Q: The target is a Halobacterial output domain-containing protein from Natrialba, possibly one domain of a longer chain. Target sequence: MDSELGQQKNARTASSTTVHREFELSRSASLAAIETVATAADCDPTELVPLYEVIDPDALDALFGSQSDLADPETRISFGYEGFSVIMARHGQKLTVKASQQAE
The binder is a 79-residue minibinder, and it is the first baseline. Starting binder sequence: SNFKKVSEYVKEIYNEQKPFIEEYPDLSVEEQVKIKLKYAEEYLNEEGVSEKMKKIVLEEVEIFIKQEIKFYRKRKAAQ

Predicted structure:
Amino acid sequence: MDSELGQQKNARTASSTTVHREFELSRSASLAAIETVATAADCDPTELVPLYEVIDPDALDALFGSQSDLADPETRISFGYEGFSVIMARHGQKLTVKASQQAE
Amino acid sequence: SNFKKVSEYVKEIYNEQKPFIEEYPDLSVEEQVKIKLKYAEEYLNEEGVSEKMKKIVLEEVEIFIKQEIKFYRKRKAAQ
């Protein structure tokens, strides 16, 4: 049972901004991360710090975007980006990206 | 044929341009990006990629280049 929108209207003090996106593996994993965080931050993707300052985009794309041979459903990484906790995971032929704003 | 993936083209273009990210410091971000995308397009034309591949690659690399120029200028302004 997935209660996707169990709470809202009440995240004034503790930030609860969380965005979940699903992408085809044919999409750039680096752009998927950038677009997801930009959505969560409600800003233009080009205003985010360069992703290369935080993680190697080539490594992301090698893990998620340029191969289709591994049926490992447990490929998963996490990193911080622009004050968000970003979790990227491969599930079959899909890439899921979750960006959760950390409480200040 | 033997064409590279979108991500490989994006990486090559980005890495080639990063050492010269602020070649035109007096131009607006938008003007400098247009010049850099022109160079990227010329490279892709020489590689013979399809129009669809070229559009996707340019669209993606534009974001990385804009991030780099804006970040470079923010750091320079803070010094």
Where does it sit on the target?

A: Two binder helices do the work. On helix 1, Ser7 and Lys11 lie against the target's Asp61 and Asp58, with Lys11 forming a salt bridge to Asp58, and Tyr14 rests on the target's Tyr52. Helix 3 carries more. Its Glu60, Ile63 and Phe64 cover the target's Leu31, and Phe64 also reaches Ser30, Ile34 and Tyr52. Further along, Gln67 hydrogen-bonds to the backbone of Pro45 and Leu51 and to Tyr81, Lys70 pairs with Glu47 and Thr46, and Phe71 lies on Val49, Pro50 and Glu53. The surface is therefore part greasy, part acidic. Everything said here about structure and binding comes from computed predictions, not from laboratory measurements.

Q: Round 1 is Glu60→His, on helix 3. What does the glutamate do beforehand, and what follows?

A: Binder Glu60 lies against the target's Leu31. The mutation is predicted to destabilize the complex strongly, so the baseline stays. With histidine, the model no longer settles on a reliable placement for the binder. Losing the negative charge may matter, though the single contact with Leu31 doesn't explain so large an effect.

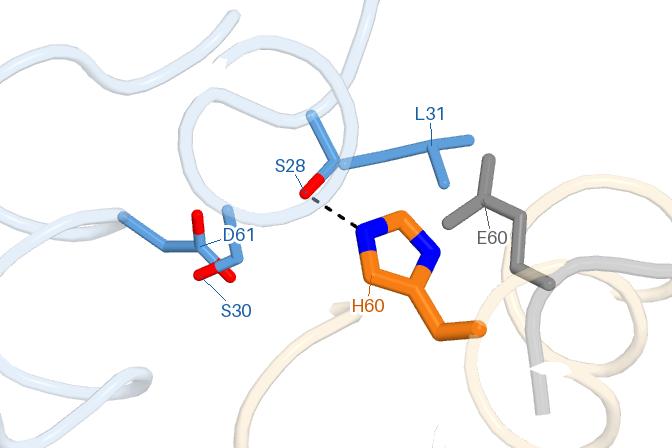
Glu60→His on the binder, with the old side chain in gray, the new one in orange and the target's Ser28, Ser30, Leu31 and Asp61 in blue. In every panel, a dashed line is a polar contact in that particular model; only those that persist from model to model count as bonds in the text.

Q: Round 2 turns to Lys70→Leu, also on helix 3. What is at stake there?

A: Binder Lys70 makes a salt bridge with the target's Glu47 and a hydrogen bond to Thr46. Replacing it is predicted to destabilize the complex by a large margin, and the baseline is kept. No dependable binding pose remains. A likely reason is that leucine, having no charge or polar group, can't replace either interaction.

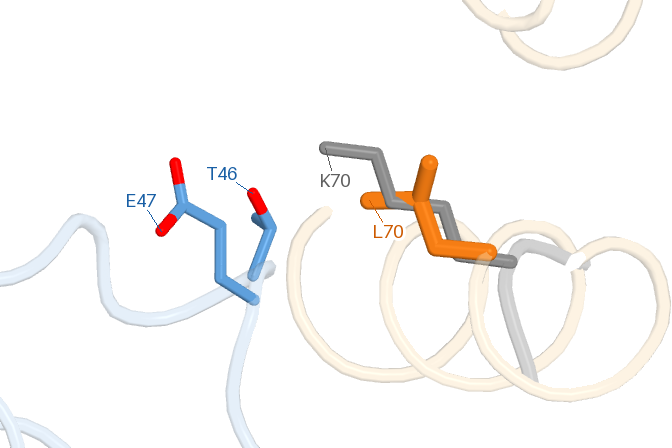
Lys70→Leu on the binder, beside the target's Thr46 and Glu47.

Q: In round 3 the mutation is Ile63→Tyr. Does a bigger, aromatic side chain suit that spot?

A: The isoleucine sits on the target's Leu31, in the middle of the helix 3 contact. Tyrosine is predicted to destabilize the complex severely; the baseline doesn't change. The model finds no trustworthy placement, perhaps because the larger side chain is hard to fit where isoleucine was.

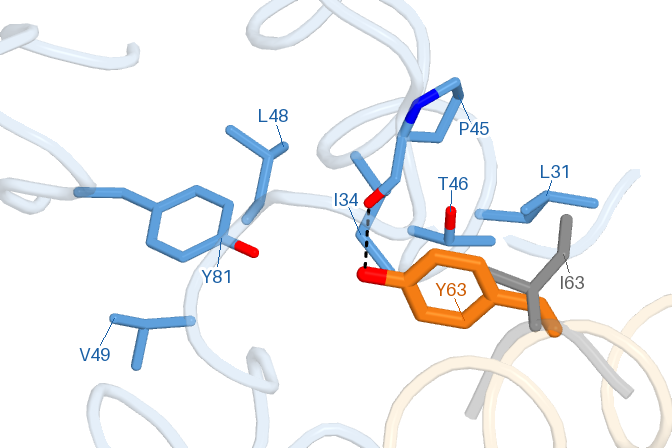
Ile63→Tyr on the binder, with the target's Leu31, Ile34, Pro45, Thr46, Leu48, Val49 and Tyr81.

Q: Round 4 goes back to position 60 with Glu60→Gln. The baseline still has glutamate against Leu31, and glutamine is nearly the same size. What happens?

A: This mutation, too, is predicted to destabilize the complex greatly, and glutamate stays in the baseline. Again the binder has no reliable pose. Since glutamine keeps the size and polarity but not the charge, the negative charge looks like the feature that matters, although no charged partner for it appears in the baseline's contacts.

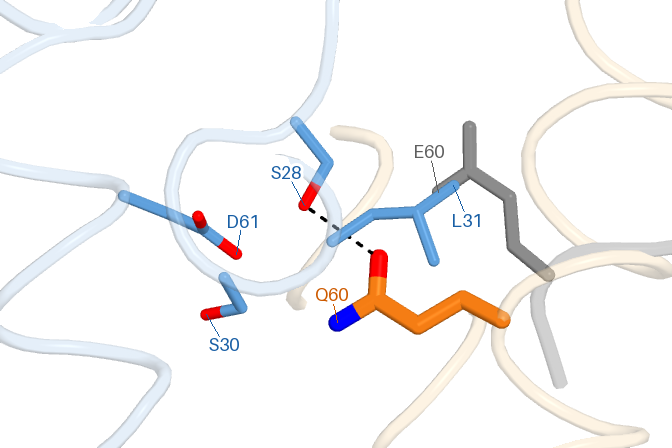
Glu60→Gln on the binder, near the target's Ser28, Ser30, Leu31 and Asp61.

Q: Round 5 is Phe71→Arg, near the far end of helix 3. The phenylalanine covers Val49, Pro50 and Glu53 on the target. Could arginine exploit that glutamate?

A: Arginine is predicted to destabilize the complex by a wide margin, so phenylalanine remains. The model loses its confident placement altogether. Presumably a possible attraction to Glu53 doesn't make up for the lost aromatic surface over Val49 and Pro50.

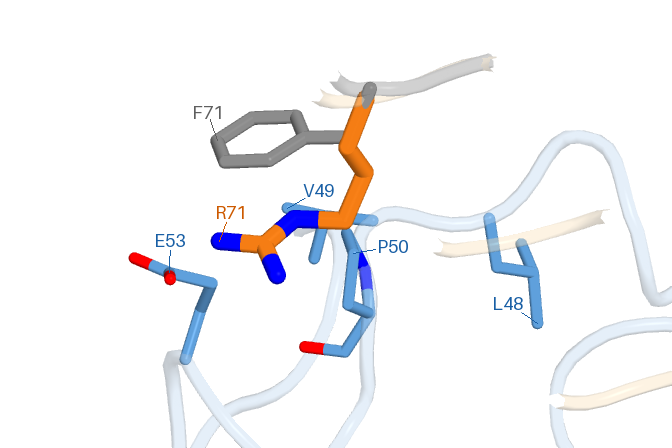
Phe71→Arg on the binder, laid onto the earlier design's pose, with the target's Leu48, Val49, Pro50 and Glu53.

Q: Round 6 tries Glu68→Phe. What does that glutamate touch?

A: It rests on the target's Pro50. The mutation is predicted to destabilize the complex, though the loss is smaller than in the preceding rounds, and the baseline stands. The pose survives, but Phe68 makes only slight contact with Pro50, while binder Lys70 now also lies against Glu47. The bulky ring seems not to find a good surface here.

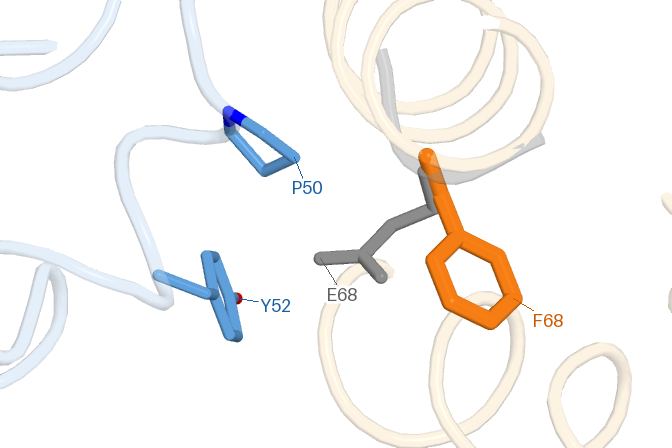
Glu68→Phe on the binder, beside the target's Pro50 and Tyr52.

Q: The same position takes the opposite charge in round 7: Glu68→Arg, again replacing the glutamate on Pro50. Any different?

A: Arginine is likewise predicted to destabilize the complex, and the baseline keeps Glu68. As with phenylalanine, contact with Pro50 dwindles to almost nothing. Both replacements are larger than glutamate and neither is acidic, so size and charge can't be separated.

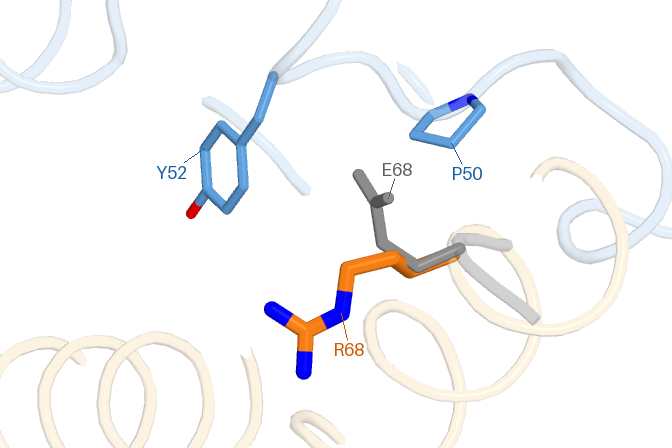
Glu68→Arg on the binder, with the target's Pro50 and Tyr52.

Q: Round 8 is Phe71→Ile. This keeps the position greasy but removes the ring that lies on Val49, Pro50 and Glu53. How does it fare?

A: It is predicted to destabilize the complex heavily, leaving the baseline as it is. There is no confident pose to read contacts from. Together with the arginine result, this suggests that being hydrophobic isn't enough, and that the broad aromatic ring contributes something isoleucine lacks.

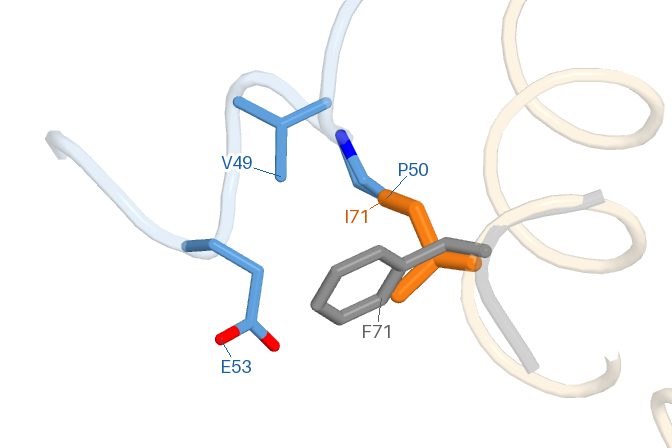
Phe71→Ile on the binder, laid onto the earlier design's pose, with the target's Val49, Pro50 and Glu53.

Q: Round 9 is Gln67→Met. What does the glutamine contribute?

A: Its side chain hydrogen-bonds to the backbone of the target's Pro45 and Leu51 and to Tyr81, and it also lies on Thr46 and Pro50. Methionine is predicted to destabilize the complex, and the baseline holds. Met67 touches plenty, namely Ile34, Thr46, Leu48, Val49 and Pro50, and binder Glu68 picks up a hydrogen bond to Tyr52. Even so, the new packing apparently doesn't repay the lost hydrogen bonds.

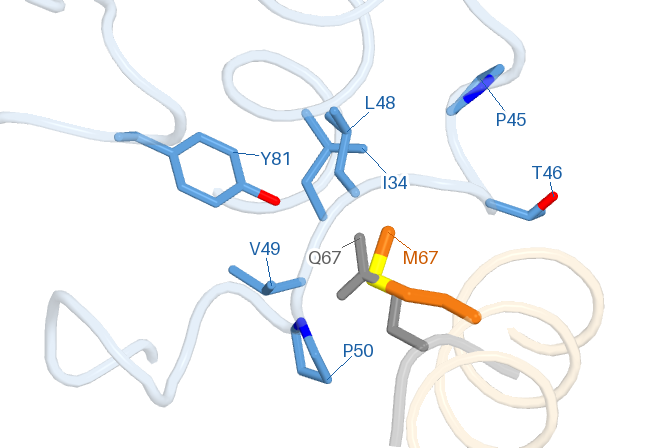
Gln67→Met on the binder, among the target's Ile34, Pro45, Thr46, Leu48, Val49, Pro50 and Tyr81.

Q: For round 10, Phe71→Met offers a longer, flexible side chain in place of the ring on Val49, Pro50 and Glu53. Is that a fair substitute?

A: The complex is predicted to be destabilized, less drastically than with arginine or isoleucine, and the baseline is unchanged. Met71 still covers Val49 and Pro50 but leaves Glu53, which now forms a salt bridge with binder Arg75. That extra pairing doesn't rescue the design, which fits the idea that the ring matters.

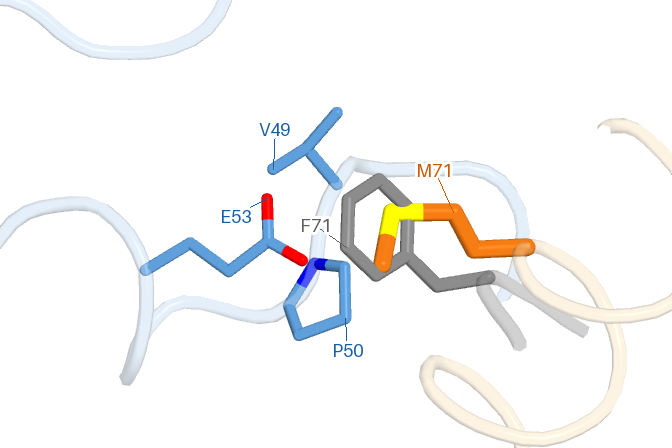
Phe71→Met on the binder, beside the target's Val49, Pro50 and Glu53.

Q: Round 11 is Lys74→Glu, one turn further along helix 3. Does that lysine do much?

A: It makes only marginal contact with the target's Glu47. Reversing its charge is nevertheless predicted to destabilize the complex to a large degree, so the lysine stays. The model gives no reliable pose. Repulsion between the new glutamate and Glu47 is a plausible cause.

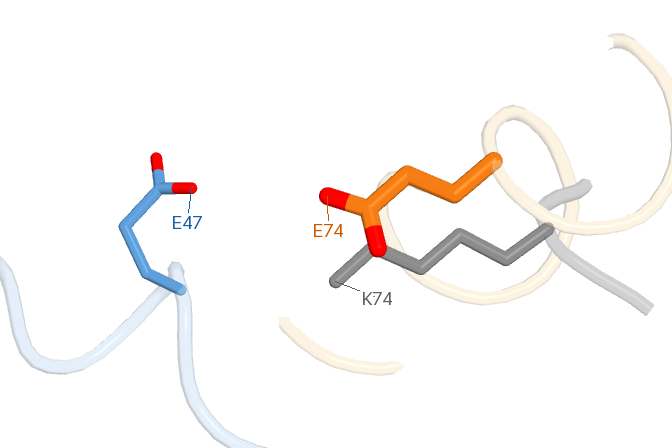
Lys74→Glu on the binder, near the target's Glu47.

Q: Round 12 is Phe71→Tyr, which keeps the ring over Val49, Pro50 and Glu53 and adds a hydroxyl. What is the result?

A: This mutation is predicted to stabilize the complex, and it is carried forward: the baseline now has Tyr71. The tyrosine covers the same three target residues. Keeping the aromatic ring probably preserves the packing, while the hydroxyl may suit the polar side of this patch.

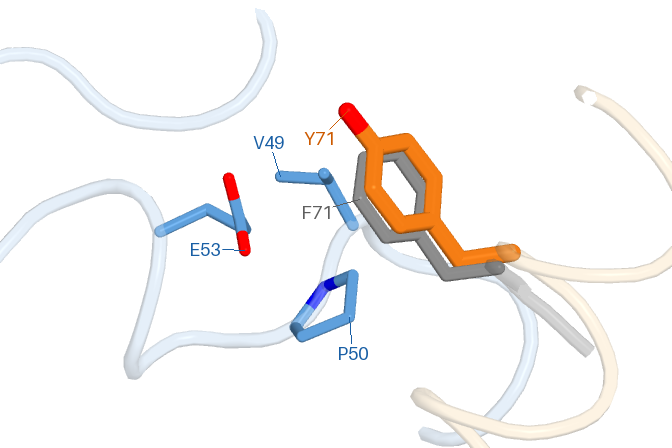
Phe71→Tyr on the binder, with the target's Val49, Pro50 and Glu53.

Q: On that new baseline, round 13 is Phe64→Leu. What does Phe64 touch now?

A: It lies against the target's Ile34, Leu51, Tyr52 and Pro57. Leucine is predicted to stabilize the complex, so the baseline now carries Leu64 along with Tyr71. The binder shifts on the surface. Leu64 itself packs only on Leu31, and Tyr14 leaves Tyr52. Gln67 gives up its hydrogen bonds to Tyr81 and the Leu51 backbone but gains one to the Leu48 backbone. Glu60 forms a salt bridge with the target's Arg27, and Ser7 meets Ser28. The smaller side chain may allow this new placement, in which Glu60 has an opposite charge to pair with.

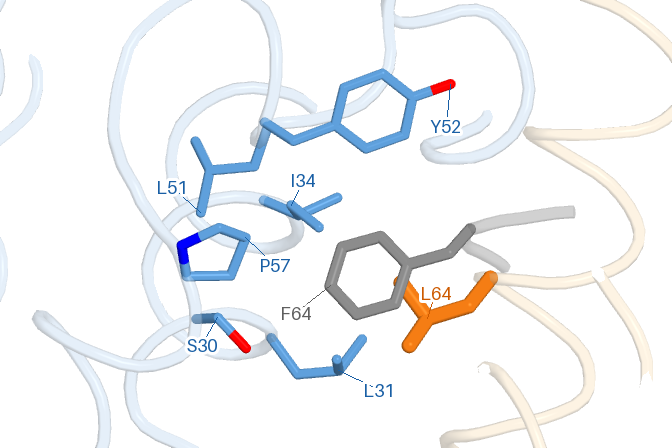
Phe64→Leu on the binder, with the target's Ser30, Leu31, Ile34, Leu51, Tyr52 and Pro57.

Q: Round 14 is Pro25→Glu, in a binder loop. Does the proline touch the target at all?

A: Not steadily, and neither does its replacement. Still, the mutation is predicted to stabilize the complex, and Glu25 joins the baseline. Elsewhere, Glu60 adds a hydrogen bond to the backbone of the target's Ser28, and Ile63 reaches Glu35. Any benefit must be indirect, and the contacts don't show how it arises.

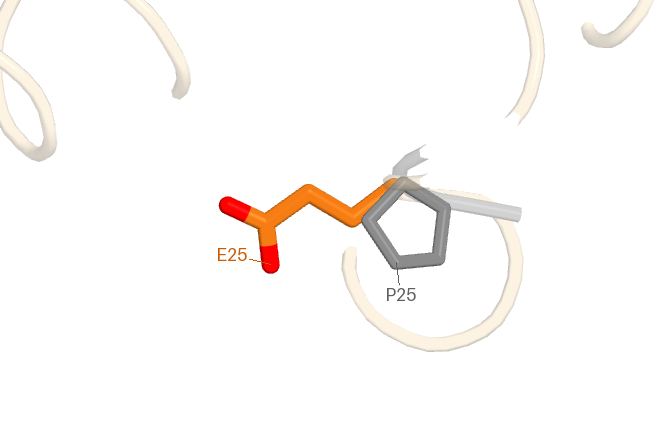
Pro25→Glu in the binder's loop, where no target residue is close enough to be drawn.

Q: Round 15 returns to position 74 with Lys74→Leu. The lysine still only grazes Glu47. Does removing the charge, rather than reversing it, matter?

A: It is predicted to destabilize the complex profoundly, and the baseline keeps its lysine. The confident pose disappears, as it does with glutamate. Both replacements lack a positive charge, which would be favorable near Glu47, but so faint a contact hardly accounts for the size of the loss.

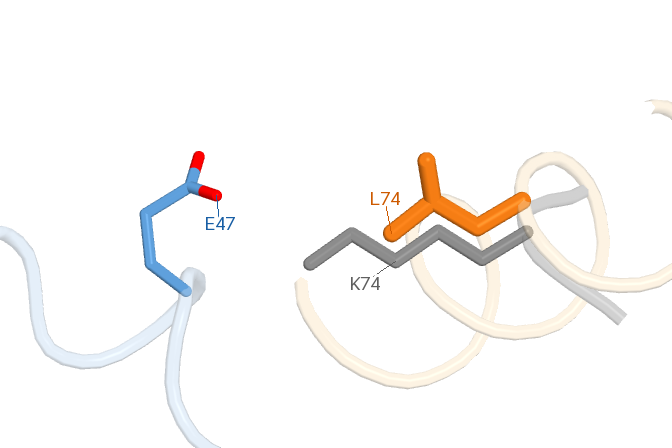
Lys74→Leu on the binder, laid onto the earlier design's pose, near the target's Glu47.

Q: Round 16 is Lys5→Thr, close to the binder's start. What does the lysine reach?

A: It brushes the target's Gly65, Ser66 and Gln67. The mutation is predicted to leave the complex's stability essentially unchanged, and the baseline keeps Lys5. Thr5 still grazes Ser66 and Gln67. With contacts this light on either side, a small effect is unsurprising.

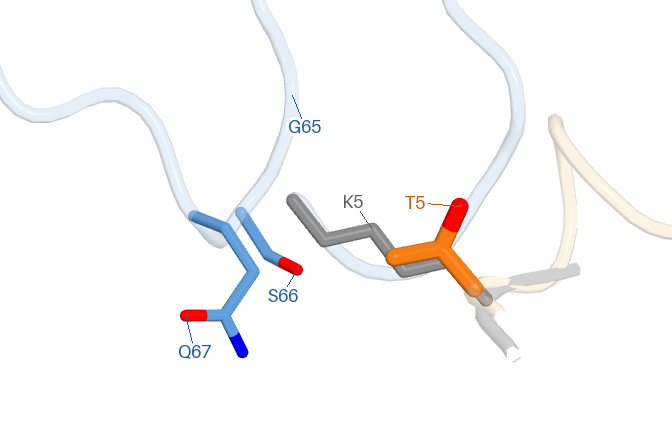
Lys5→Thr on the binder, beside the target's Gly65, Ser66 and Gln67.

Q: Which design comes out best overall?

A: It is the baseline set in round 14, which combines Phe71→Tyr/Phe64→Leu/Pro25→Glu. It is predicted to be far more stable in complex than the starting design. Final binder sequence: SNFKKVSEYVKEIYNEQKPFIEEYEDLSVEEQVKIKLKYAEEYLNEEGVSEKMKKIVLEEVEILIKQEIKYYRKRKAAQ
In its confident predicted pose, Glu60 pairs with Arg27 and hydrogen-bonds to Ser28, Tyr71 hydrogen-bonds to Glu53, and Glu68 does the same with Tyr52. Lys11 and Lys70 keep their salt bridges to Asp58 and Glu47.

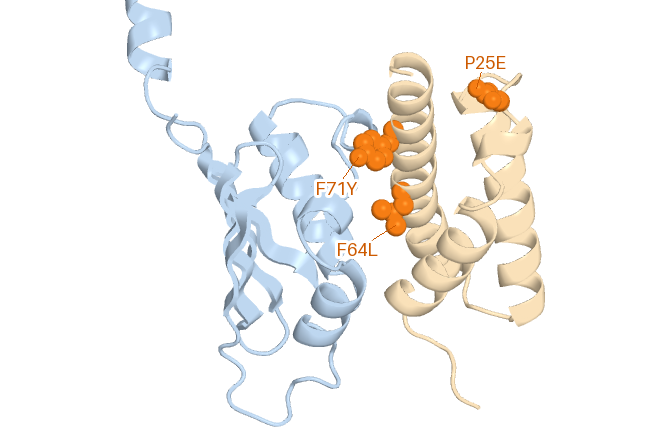
The whole final complex, with the target in pale blue, the binder in pale orange, and the side chains that differ from the start as orange spheres.

Q: So what does this target want from a binder?

A: The predictions favor a helix that alternates greasy and charged contacts. Position 71 wants an aromatic ring over Val49, Pro50 and Glu53, with tyrosine ahead of phenylalanine; arginine, isoleucine and methionine all fall short. Positions 63 and 64 favor modest aliphatic side chains near Leu31: tyrosine fails at 63, and leucine improves on phenylalanine at 64, though the whole pose moves with it.

Charge matters around them. Position 60 favors glutamate, which ends up beside Arg27, over histidine or glutamine. Position 70 favors lysine for Glu47 and Thr46, at least over leucine, and position 74 also favors lysine, for reasons the contacts only partly show. Position 67 favors glutamine's hydrogen bonds over methionine's packing, and position 68 favors glutamate over phenylalanine or arginine. Lys11, facing Asp58, is never varied, so its importance is only inferred.

The things to avoid are stripping charges from helix 3 and trading its polar contacts for grease. Position 5 looks tolerant of change, at least to threonine. The gain from Glu25 is a reminder that a residue away from the interface can still shift a prediction, even when the reason stays unclear.